# Designing a minibinder against a Flavobacteriia glyoxalase

The target is a glyoxalase from Flavobacteriia bacterium.

Target sequence: MRKEDKLLGLREEILTKKSEQTPIEQFQNSTIRPILKYQHSILIVFFSSNVHVQYIVSANFSSLKKQNQLKLFVSKQLAFRAQLLGIVTGLFTDAEFEFYLSEKVNLDKRIANMILERFYSTLV

Starting binder sequence: MKKPVTNKELFKFLNALQESSQETKQAVRKILRANGIKVGEDDDELPLEILDFQADQPSKFTDVFDELLEALKQ

Predicted structure:
Amino acid sequence: MRKEDKLLGLREEILTKKSEQTPIEQFQNSTIRPILKYQHSILIVFFSSNVHVQYIVSANFSSLKKQNQLKLFVSKQLAFRAQLLGIVTGLFTDAEFEFYLSEKVNLDKRIANMILERFYSTLV
Amino acid sequence: MKKPVTNKELFKFLNALQESSQETKQAVRKILRANGIKVGEDDDELPLEILDFQADQPSKFTDVFDELLEALKQ
């Protein structure tokens, strides 16, 4: 079995309307979202292992302040951000990674924001 | 040798600092800067860089923590 077949076999298909999307939106919906779903538990564990994240989540902050502090942390802590992105991008096929590199600045921002939104959804 | 500051103790300090006066927050930031810790310019923000200070230099942080606690008391 080829590596590409194995990588694609990990994912659940998410139905989208391709004709109404830009190439970046298609990539987001057909590639990024399925990988985020597959990697959900590892992403949550990785976030929760960080002492800054542990403090922000445990502090007596409003939900909005927690979200703003987490977003700021991910934007400023480049090593943490790179590892977080790597959890997703490491599951791209060769063709997907080539597209990712062609749009890297935009896609890095989108992936980071989508991971953050996923983490926010786990907060009580 | 002093015991390292635990995360529990540090989180308690940060919670107390959150509720402290602006003067106290500024005093804590001043101590951190004097020890080479790069803290942001917004005095209203909690200096979460203190978490990195403890993690990166636990021995030095342990020596400074008593001073930080004194600043919290005013």
């Amino acid at each position: 079995m080829r590596k590409e077949d194995k990588l694609l076999g990990l994912r659940e298909e998410i139905l989208t309307k391709k004709s109404e999307q830009t190439p970046i939106e298609q990539f987001q919906n057909s590639t990024i979202r399925p990988i985020l779903k597959y990697q959900h538990s590892i992403l949550i564990v990785f976030f929760s292992s960080n002492v800054h994240v542990q403090y922000i989540v445990s502090a007596n902050f409003s939900s909005l302040k927690k979200q703003n502090q987490l977003k700021l942390f991910v934007s400023k802590q480049l090593a943490f951000r790179a590892q977080l992105l790597g959890i997703v991008t490491g599951l791209f096929t060769d063709a997907e990674f080539e597209f990712y590199l062609s749009e890297k600045v935009n896609l890095d921002k989108r992936i980071a924001n989508m991971i953050l939104e996923r983490f926010y959804s786990t907060l009580v | 040798m002093k015991k390292p500051v635990t995360n529990k103790e540090l989180f308690k300090f940060l919670n107390a600092l959150q509720e402290s006066s602006q003067e106290t927050k500024q005093a804590v930031r001043k101590i951190l800067r004097a020890n080479g810790i790069k803290v942001g310019e917004d005095d209203d923000e909690l200096p979460l860089e203190i978490l990195d200070f403890q993690a990166d230099q636990p021995s030095k942080f342990t020596d400074v923590f008593d001073e930080l606690l004194e600043a919290l008391k005013q």

All structures and outcomes here are computed predictions, and none has been tested by experiment.

## Trial 1

What does Q18D, in helix 1 of the starting binder, do to predicted affinity?

Result: It stays about the same, and the starting design remains the current lead. Binder Gln18 hydrogen-bonds to the backbone of target Asn60 and rests against Phe61. The shorter, negatively charged Asp trades these for a salt bridge to target Lys65. Elsewhere, the binder gains contacts with target Gln69 and Lys76, while target Tyr55 loses binder Asn15, Leu46 and Leu48 as partners and picks up Pro47. The gains and losses appear to cancel.

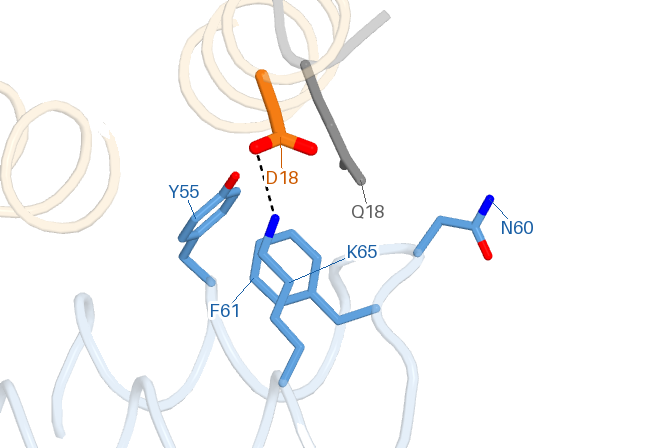
Q18D near target Tyr55, Asn60, Phe61 and Lys65, with the old side chain in gray, the new one in orange and target residues in blue. In every panel, a dashed line is a polar contact in that particular model; the description keeps to bonds found in a majority of the models.

## Trial 2

How does the binder fare with F11M+L51F+D52Y, which alters helices 1 and 3 together?

Result: It ranks far worse than the current lead. In the lead, binder Phe11 lies against target Val51, Gln54 and Tyr55. Binder Leu51 meets target Val51 and His52, and binder Asp52 hydrogen-bonds to that histidine. The variant has no reliable docked structure, and any of the three changes could be responsible.

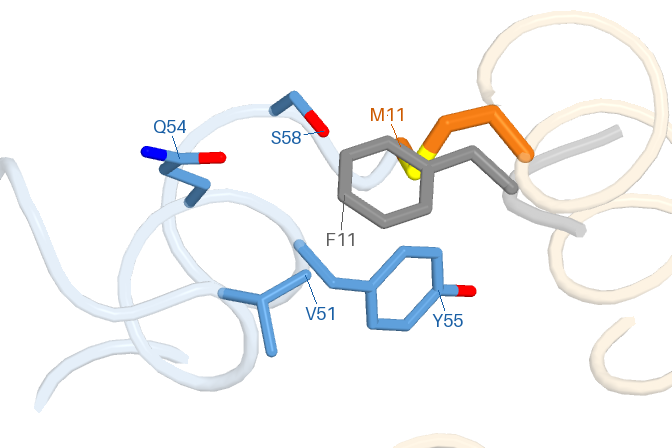
F11M, overlaid on the earlier design's pose, beside target Val51, Gln54 and Tyr55.

## Trial 3

F11Y adds one hydroxyl group to a ring in binder helix 1. Does it matter?

Result: Predicted affinity is far lower. The Phe11 ring fits against target Val51, Gln54 and Tyr55, but with Tyr the binder cannot be placed with confidence. The site may have no room for the hydroxyl, or no partner to make up for the water it would shed.

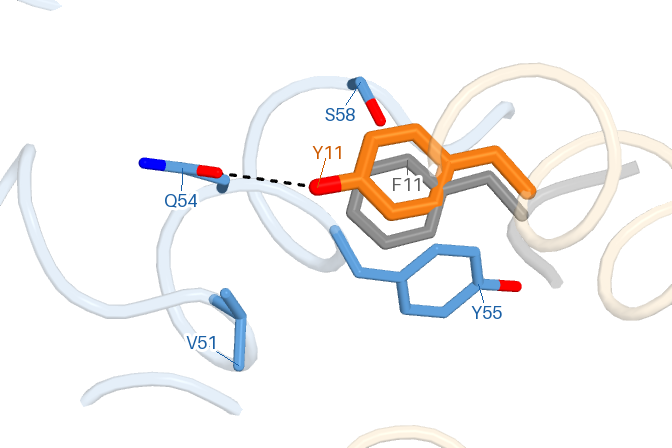
F11Y with target Val51, Gln54, Tyr55 and Ser58.

## Trial 4

What happens when N7D+L46E+L51T adds charge to helices 1 and 3 and replaces two leucines?

Result: The combination is computed to be highly unfavorable. Binder Asn7 only grazes target Val51, but binder Leu46 covers target Tyr55 and Phe61, and binder Leu51 covers target Val51 and His52. No convincing complex emerges. Putting polar groups in place of that nonpolar packing is a plausible cause, though the changes are not separated.

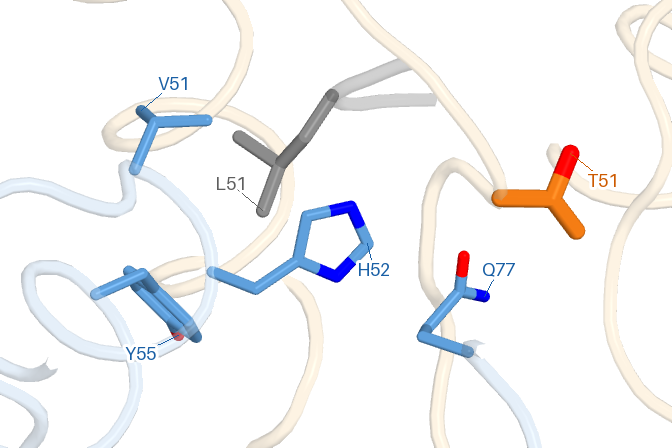
L51T, overlaid on the earlier design's pose, near target Val51, His52, Tyr55 and Gln77.

## Trial 5

How does F11H, a different aromatic ring in binder helix 1, compare with the current lead?

Result: The variant is predicted to bind much more weakly. Its position on the target becomes uncertain. His is smaller and more polar than Phe, so it probably makes a poorer partner for target Val51, Gln54 and Tyr55. Aromatic character alone does not seem to be enough.

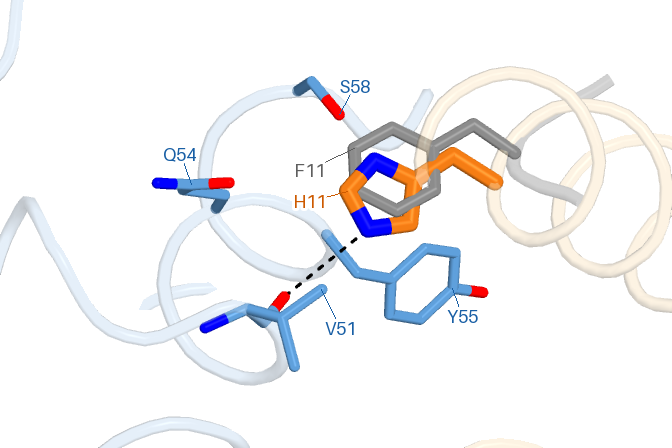
F11H beside target Val51, Gln54 and Tyr55.

## Trial 6

Is N7W+F11V+D52Q, again spanning helices 1 and 3, expected to help or hurt?

Result: It is expected to hurt badly, and no trustworthy binding arrangement is found. A bulky Trp replaces the lightly engaged binder Asn7, Val removes the Phe11 ring, and Gln alters the hydrogen-bond partner of target His52. Earlier trials make the missing ring a suspect, but this one cannot isolate it.

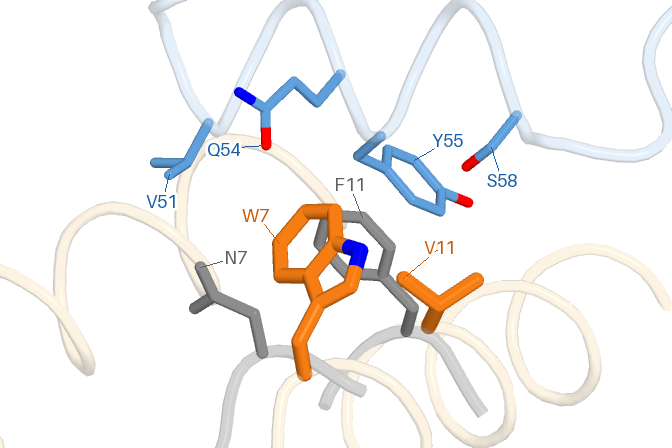
F11V and N7W near target Val51, Gln54, Tyr55 and Ser58.

## Trial 7

Where does D52S+Q54W+E67Q, in binder helices 3 and 4, rank?

Result: It ranks better and becomes the current lead. Binder Asp52 hydrogen-bonded only to target His52. The small, neutral Ser52 bonds to that residue, including through a backbone hydrogen bond, and also to target Gln77. Binder Gln54 had no lasting contact, whereas Trp54 sets its broad ring against target Val51. Binder position 67 stays off the interface.

Nearby, binder Asp44 gains a backbone hydrogen bond to target Gln69, and binder Glu45 leans on target Leu72 and forms a salt bridge with Lys76. Binder Leu46 and Leu48 leave target Tyr55. The added polar bonds and packing probably outweigh that loss, but the credit belongs to the three changes as a set.

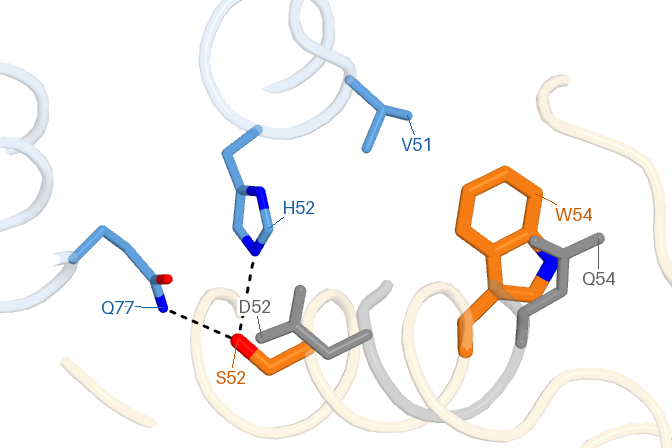
D52S and Q54W with target Val51, His52 and Gln77.

## Trial 8

What is the effect of L48Q, which puts an amide into binder helix 3?

Result: Predicted affinity is lower than for the current lead. Binder Leu48 now nestles against target His52 and Phe73, while Gln only brushes them. Binder Glu45 also loses its packing with target Leu72, and binder Ser52 its hydrogen bond to target Gln77. A nonpolar side chain seems to suit these rings better and may steady the neighboring contacts.

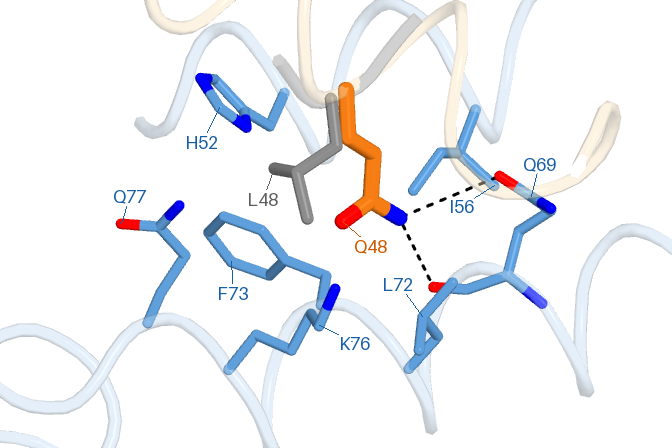
L48Q among target His52, Ile56, Leu72, Phe73 and Gln77.

## Trial 9

F11I+D44F+L48Y takes a ring out of helix 1 and adds two to helix 3. What follows?

Result: This variant ranks far worse, with no dependable model of the complex. The changes reach binder Phe11, the backbone hydrogen bond from binder Asp44 to target Gln69, and the packing of binder Leu48 against target His52 and Phe73. Their separate effects are unknown, but the extra rings do not rescue the design.

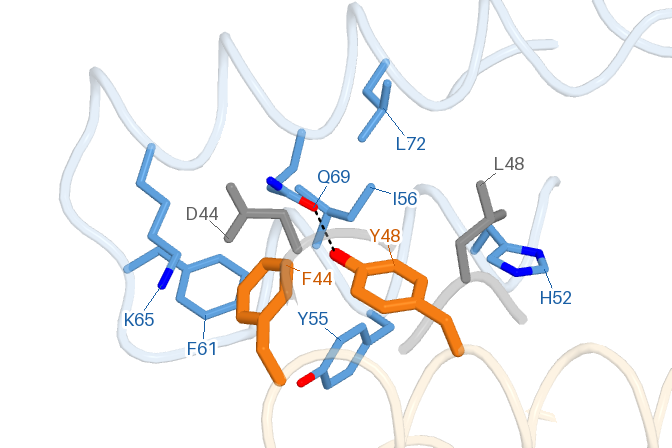
L48Y and D44F near target His52, Tyr55, Ile56, Gln69 and Leu72.

## Trial 10

What does Q18D in helix 1 do when made on the lead from trial 7?

Result: It is computed to be favorable, and the variant becomes the current lead. In this background, binder Gln18 only skims target Tyr55, Phe61 and Lys65. Asp again forms a salt bridge with the positively charged Lys65. In trial 1 that bridge cost a hydrogen bond and packing. Here there is little to give up, which probably explains the different outcome.

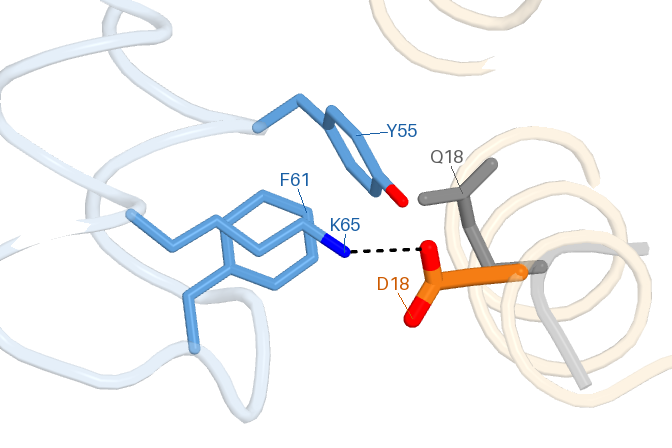
Q18D with target Tyr55, Phe61 and Lys65.

## Trial 11

How does helix 1 respond to F11A+N15Y+D18N?

Result: The binder is predicted to bind far more weakly, and it no longer docks reliably. Ala strips away the Phe11 ring, and Asn removes the charge that pairs with target Lys65. Tyr adds bulk where binder Asn15 lightly meets target Tyr55, Ala59 and Asn60. Any or all of these could contribute.

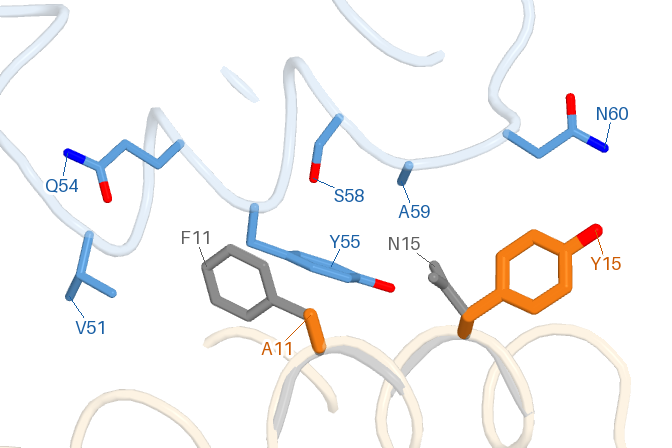
F11A and N15Y, overlaid on the earlier design's pose, near target Val51, Gln54, Tyr55, Ala59 and Asn60.

## Trial 12

Does F11M+N15I+S52Q, in helices 1 and 3, raise or lower predicted affinity?

Result: It lowers it sharply, leaving the binder's placement unresolved. Flexible Met replaces the flat Phe11 ring, and Ile makes the marginal binder position 15 nonpolar. Gln is longer than binder Ser52 and may not reproduce its hydrogen bonds to target His52 and Gln77. No single change can be blamed.

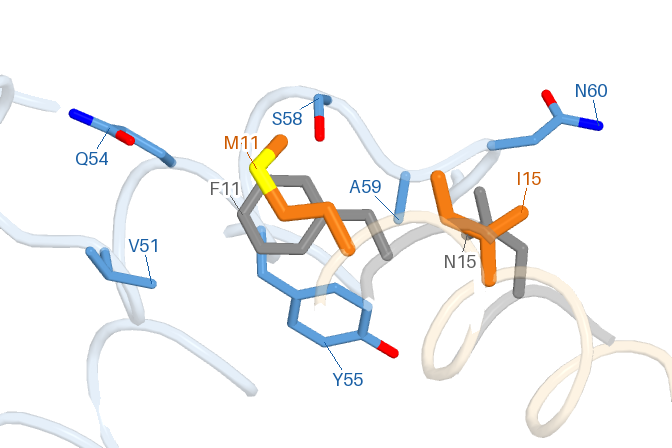
F11M and N15I beside target Val51, Gln54, Tyr55, Ala59 and Asn60.

## Trial 13

F11L keeps this helix 1 position nonpolar. How does it compare with the current lead?

Result: The change is computed to be strongly unfavorable, and no credible complex is obtained. Leu is hydrophobic but lacks the flat face that binder Phe11 offers target Val51, Gln54 and Tyr55. Taken with the Tyr and His results, this suggests that the site needs both the shape and the nonpolar character of Phe.

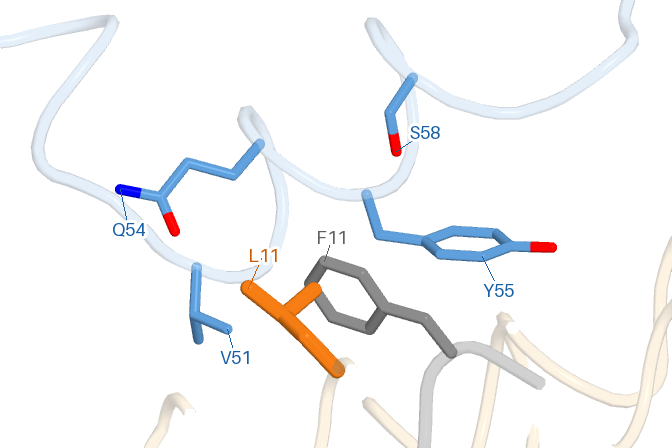
F11L with target Val51, Gln54, Tyr55 and Ser58.

## Trial 14

What comes of L14Y, about one turn along binder helix 1 from position 11?

Result: It is expected to hurt a great deal. Binder Leu14 sits against target Tyr55 and makes a backbone hydrogen bond with it. With Tyr, the prediction settles on no clear pose. A rigid ring with a polar tip may be too large for the space beside the target's own tyrosine.

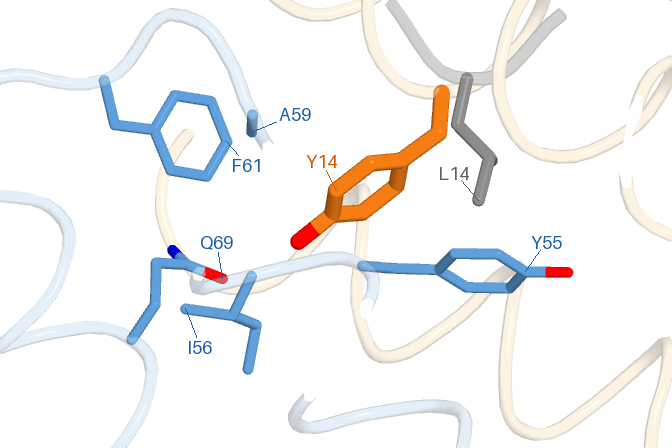
L14Y near target Tyr55, Ile56, Ala59 and Phe61.

## Trial 15

Does E23P, a proline in binder helix 2, alter the ranking?

Result: The ranking is essentially unchanged, so the current lead is kept. Neither Glu nor Pro at this position makes a persistent contact with the target. Proline can disrupt a helix, but it appears to be tolerated here.

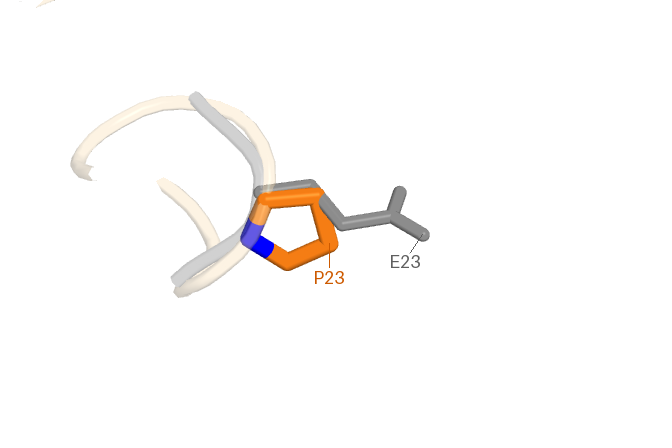
E23P, with no target residue close enough to be drawn.

## Trial 16

How does L14M, in binder helix 1, fare?

Result: Predicted affinity is about level with the current lead, which keeps Leu. Met preserves both the packing against target Tyr55 and the backbone hydrogen bond. Set beside L14Y, this suggests that the position accepts a medium-sized aliphatic side chain more readily than a bulky ring.

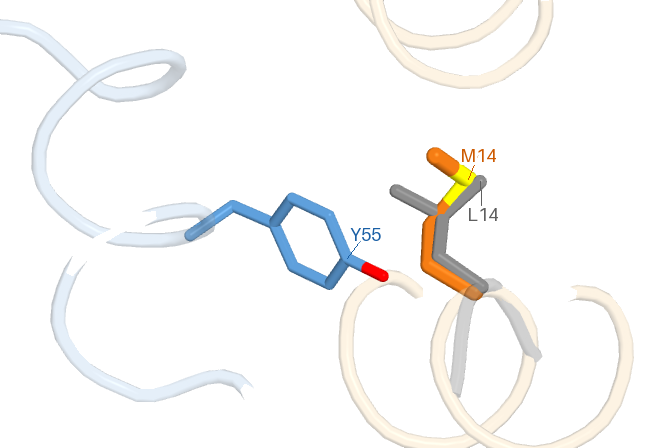
L14M beside target Tyr55.

## Trial 17

What happens when L48K places a positive charge in binder helix 3?

Result: The variant ranks far worse and cannot be docked with any certainty. In the current lead, binder Leu48 is tucked against target His52, Leu72 and Phe73. Burying a charge on this largely nonpolar patch would be costly, which fits the milder setback with neutral, polar Gln in trial 8.

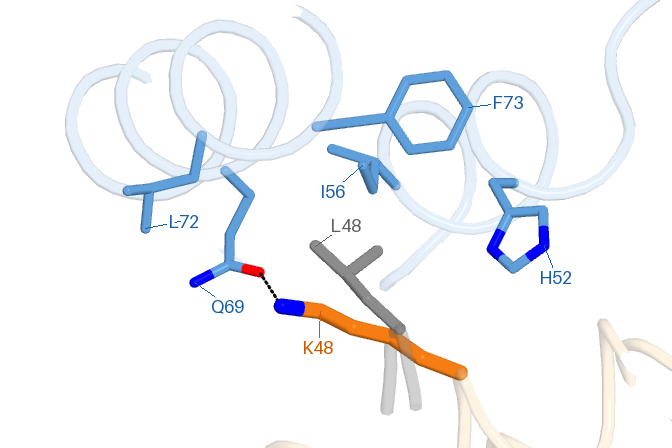
L48K among target His52, Ile56, Gln69, Leu72 and Phe73.

## Trial 18

What is predicted for F11Y+L48Y+L51R, across helices 1 and 3?

Result: The binder is predicted to bind much more weakly, without a well-defined pose. Tyr enlarges binder position 48, and Arg brings charge to where binder Leu51 lies against target His52 and Tyr55. F11Y was already very damaging alone in trial 3, so little can be concluded about the other two changes.

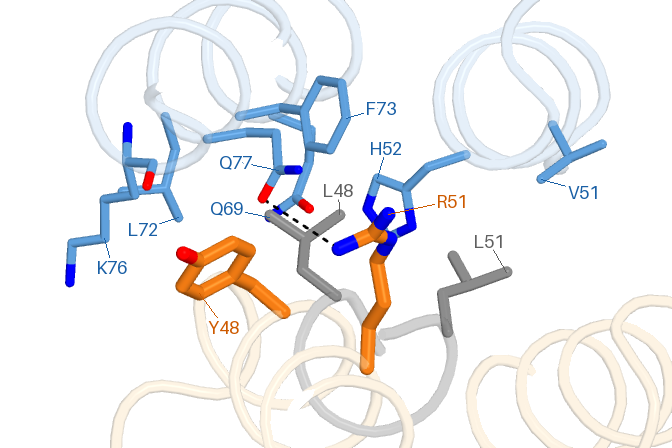
L48Y and L51R near target Val51, His52, Leu72, Phe73 and Gln77.

## Trial 19

Is N7K, in binder helix 1, expected to help or hurt?

Result: It is expected to help, and the variant becomes the current lead. Binder Asn7 only just reaches target Val51 and Gln54. The longer Lys packs against Val51 and hydrogen-bonds to Gln54, probably because it combines a nonpolar stem with a polar tip. Binder Leu48 also gains a backbone hydrogen bond to target His52 and packing with Ile56.

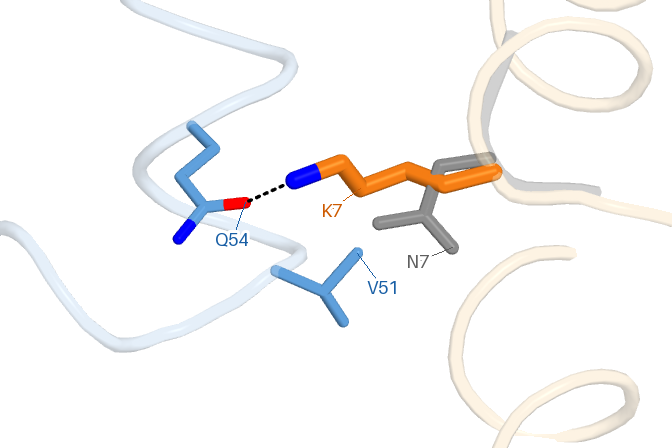
N7K with target Val51 and Gln54.

## The best design and what the target favors

The best design carries N7K+Q18D+D52S+Q54W+E67Q. It ranks far better than the starting binder, and its interface is predicted with confidence.

Final sequence: MKKPVTKKELFKFLNALDESSQETKQAVRKILRANGIKVGEDDDELPLEILSFWADQPSKFTDVFDQLLEALKQ

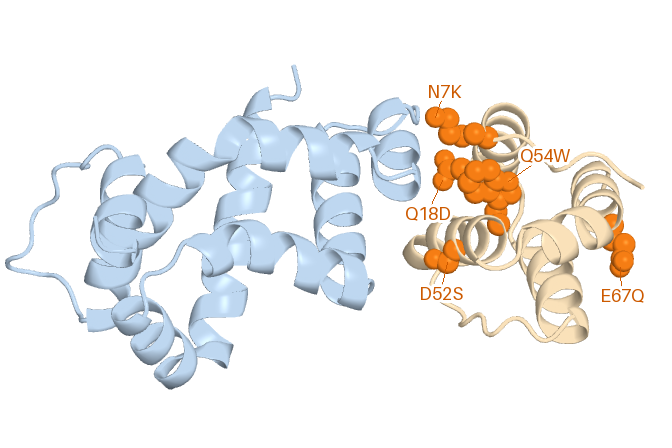
The whole final complex, with the target in pale blue, the binder in pale orange and side chains that differ from the start as orange spheres.

The predictions favor a nonpolar center built from binder helices 1 and 3. Phe at position 11, against target Val51, Gln54 and Tyr55, looks essential: every variant lacking it ranks far worse. Position 14 suits Leu or Met beside target Tyr55. Position 48 favors Leu against target His52, Ile56, Leu72 and Phe73. Binder Pro47, Leu51 and Trp54 complete the cover over target Val51, His52 and Tyr55, though none is tested alone.

Around that center, the predictions favor polar side chains that reach a specific partner. Binder Lys7 bonds to target Gln54, and binder Asp18 pairs with target Lys65, a gain that depends on the surrounding design. Binder Glu45 pairs with target Lys76, Asp44 makes a backbone hydrogen bond to target Gln69, and Ser52 bonds to target His52 and Gln77, although their individual worth is not isolated.

The predictions argue against replacing binder Phe11, even with a close relative, against a bulky ring such as Tyr at position 14, and against polar or charged side chains at position 48.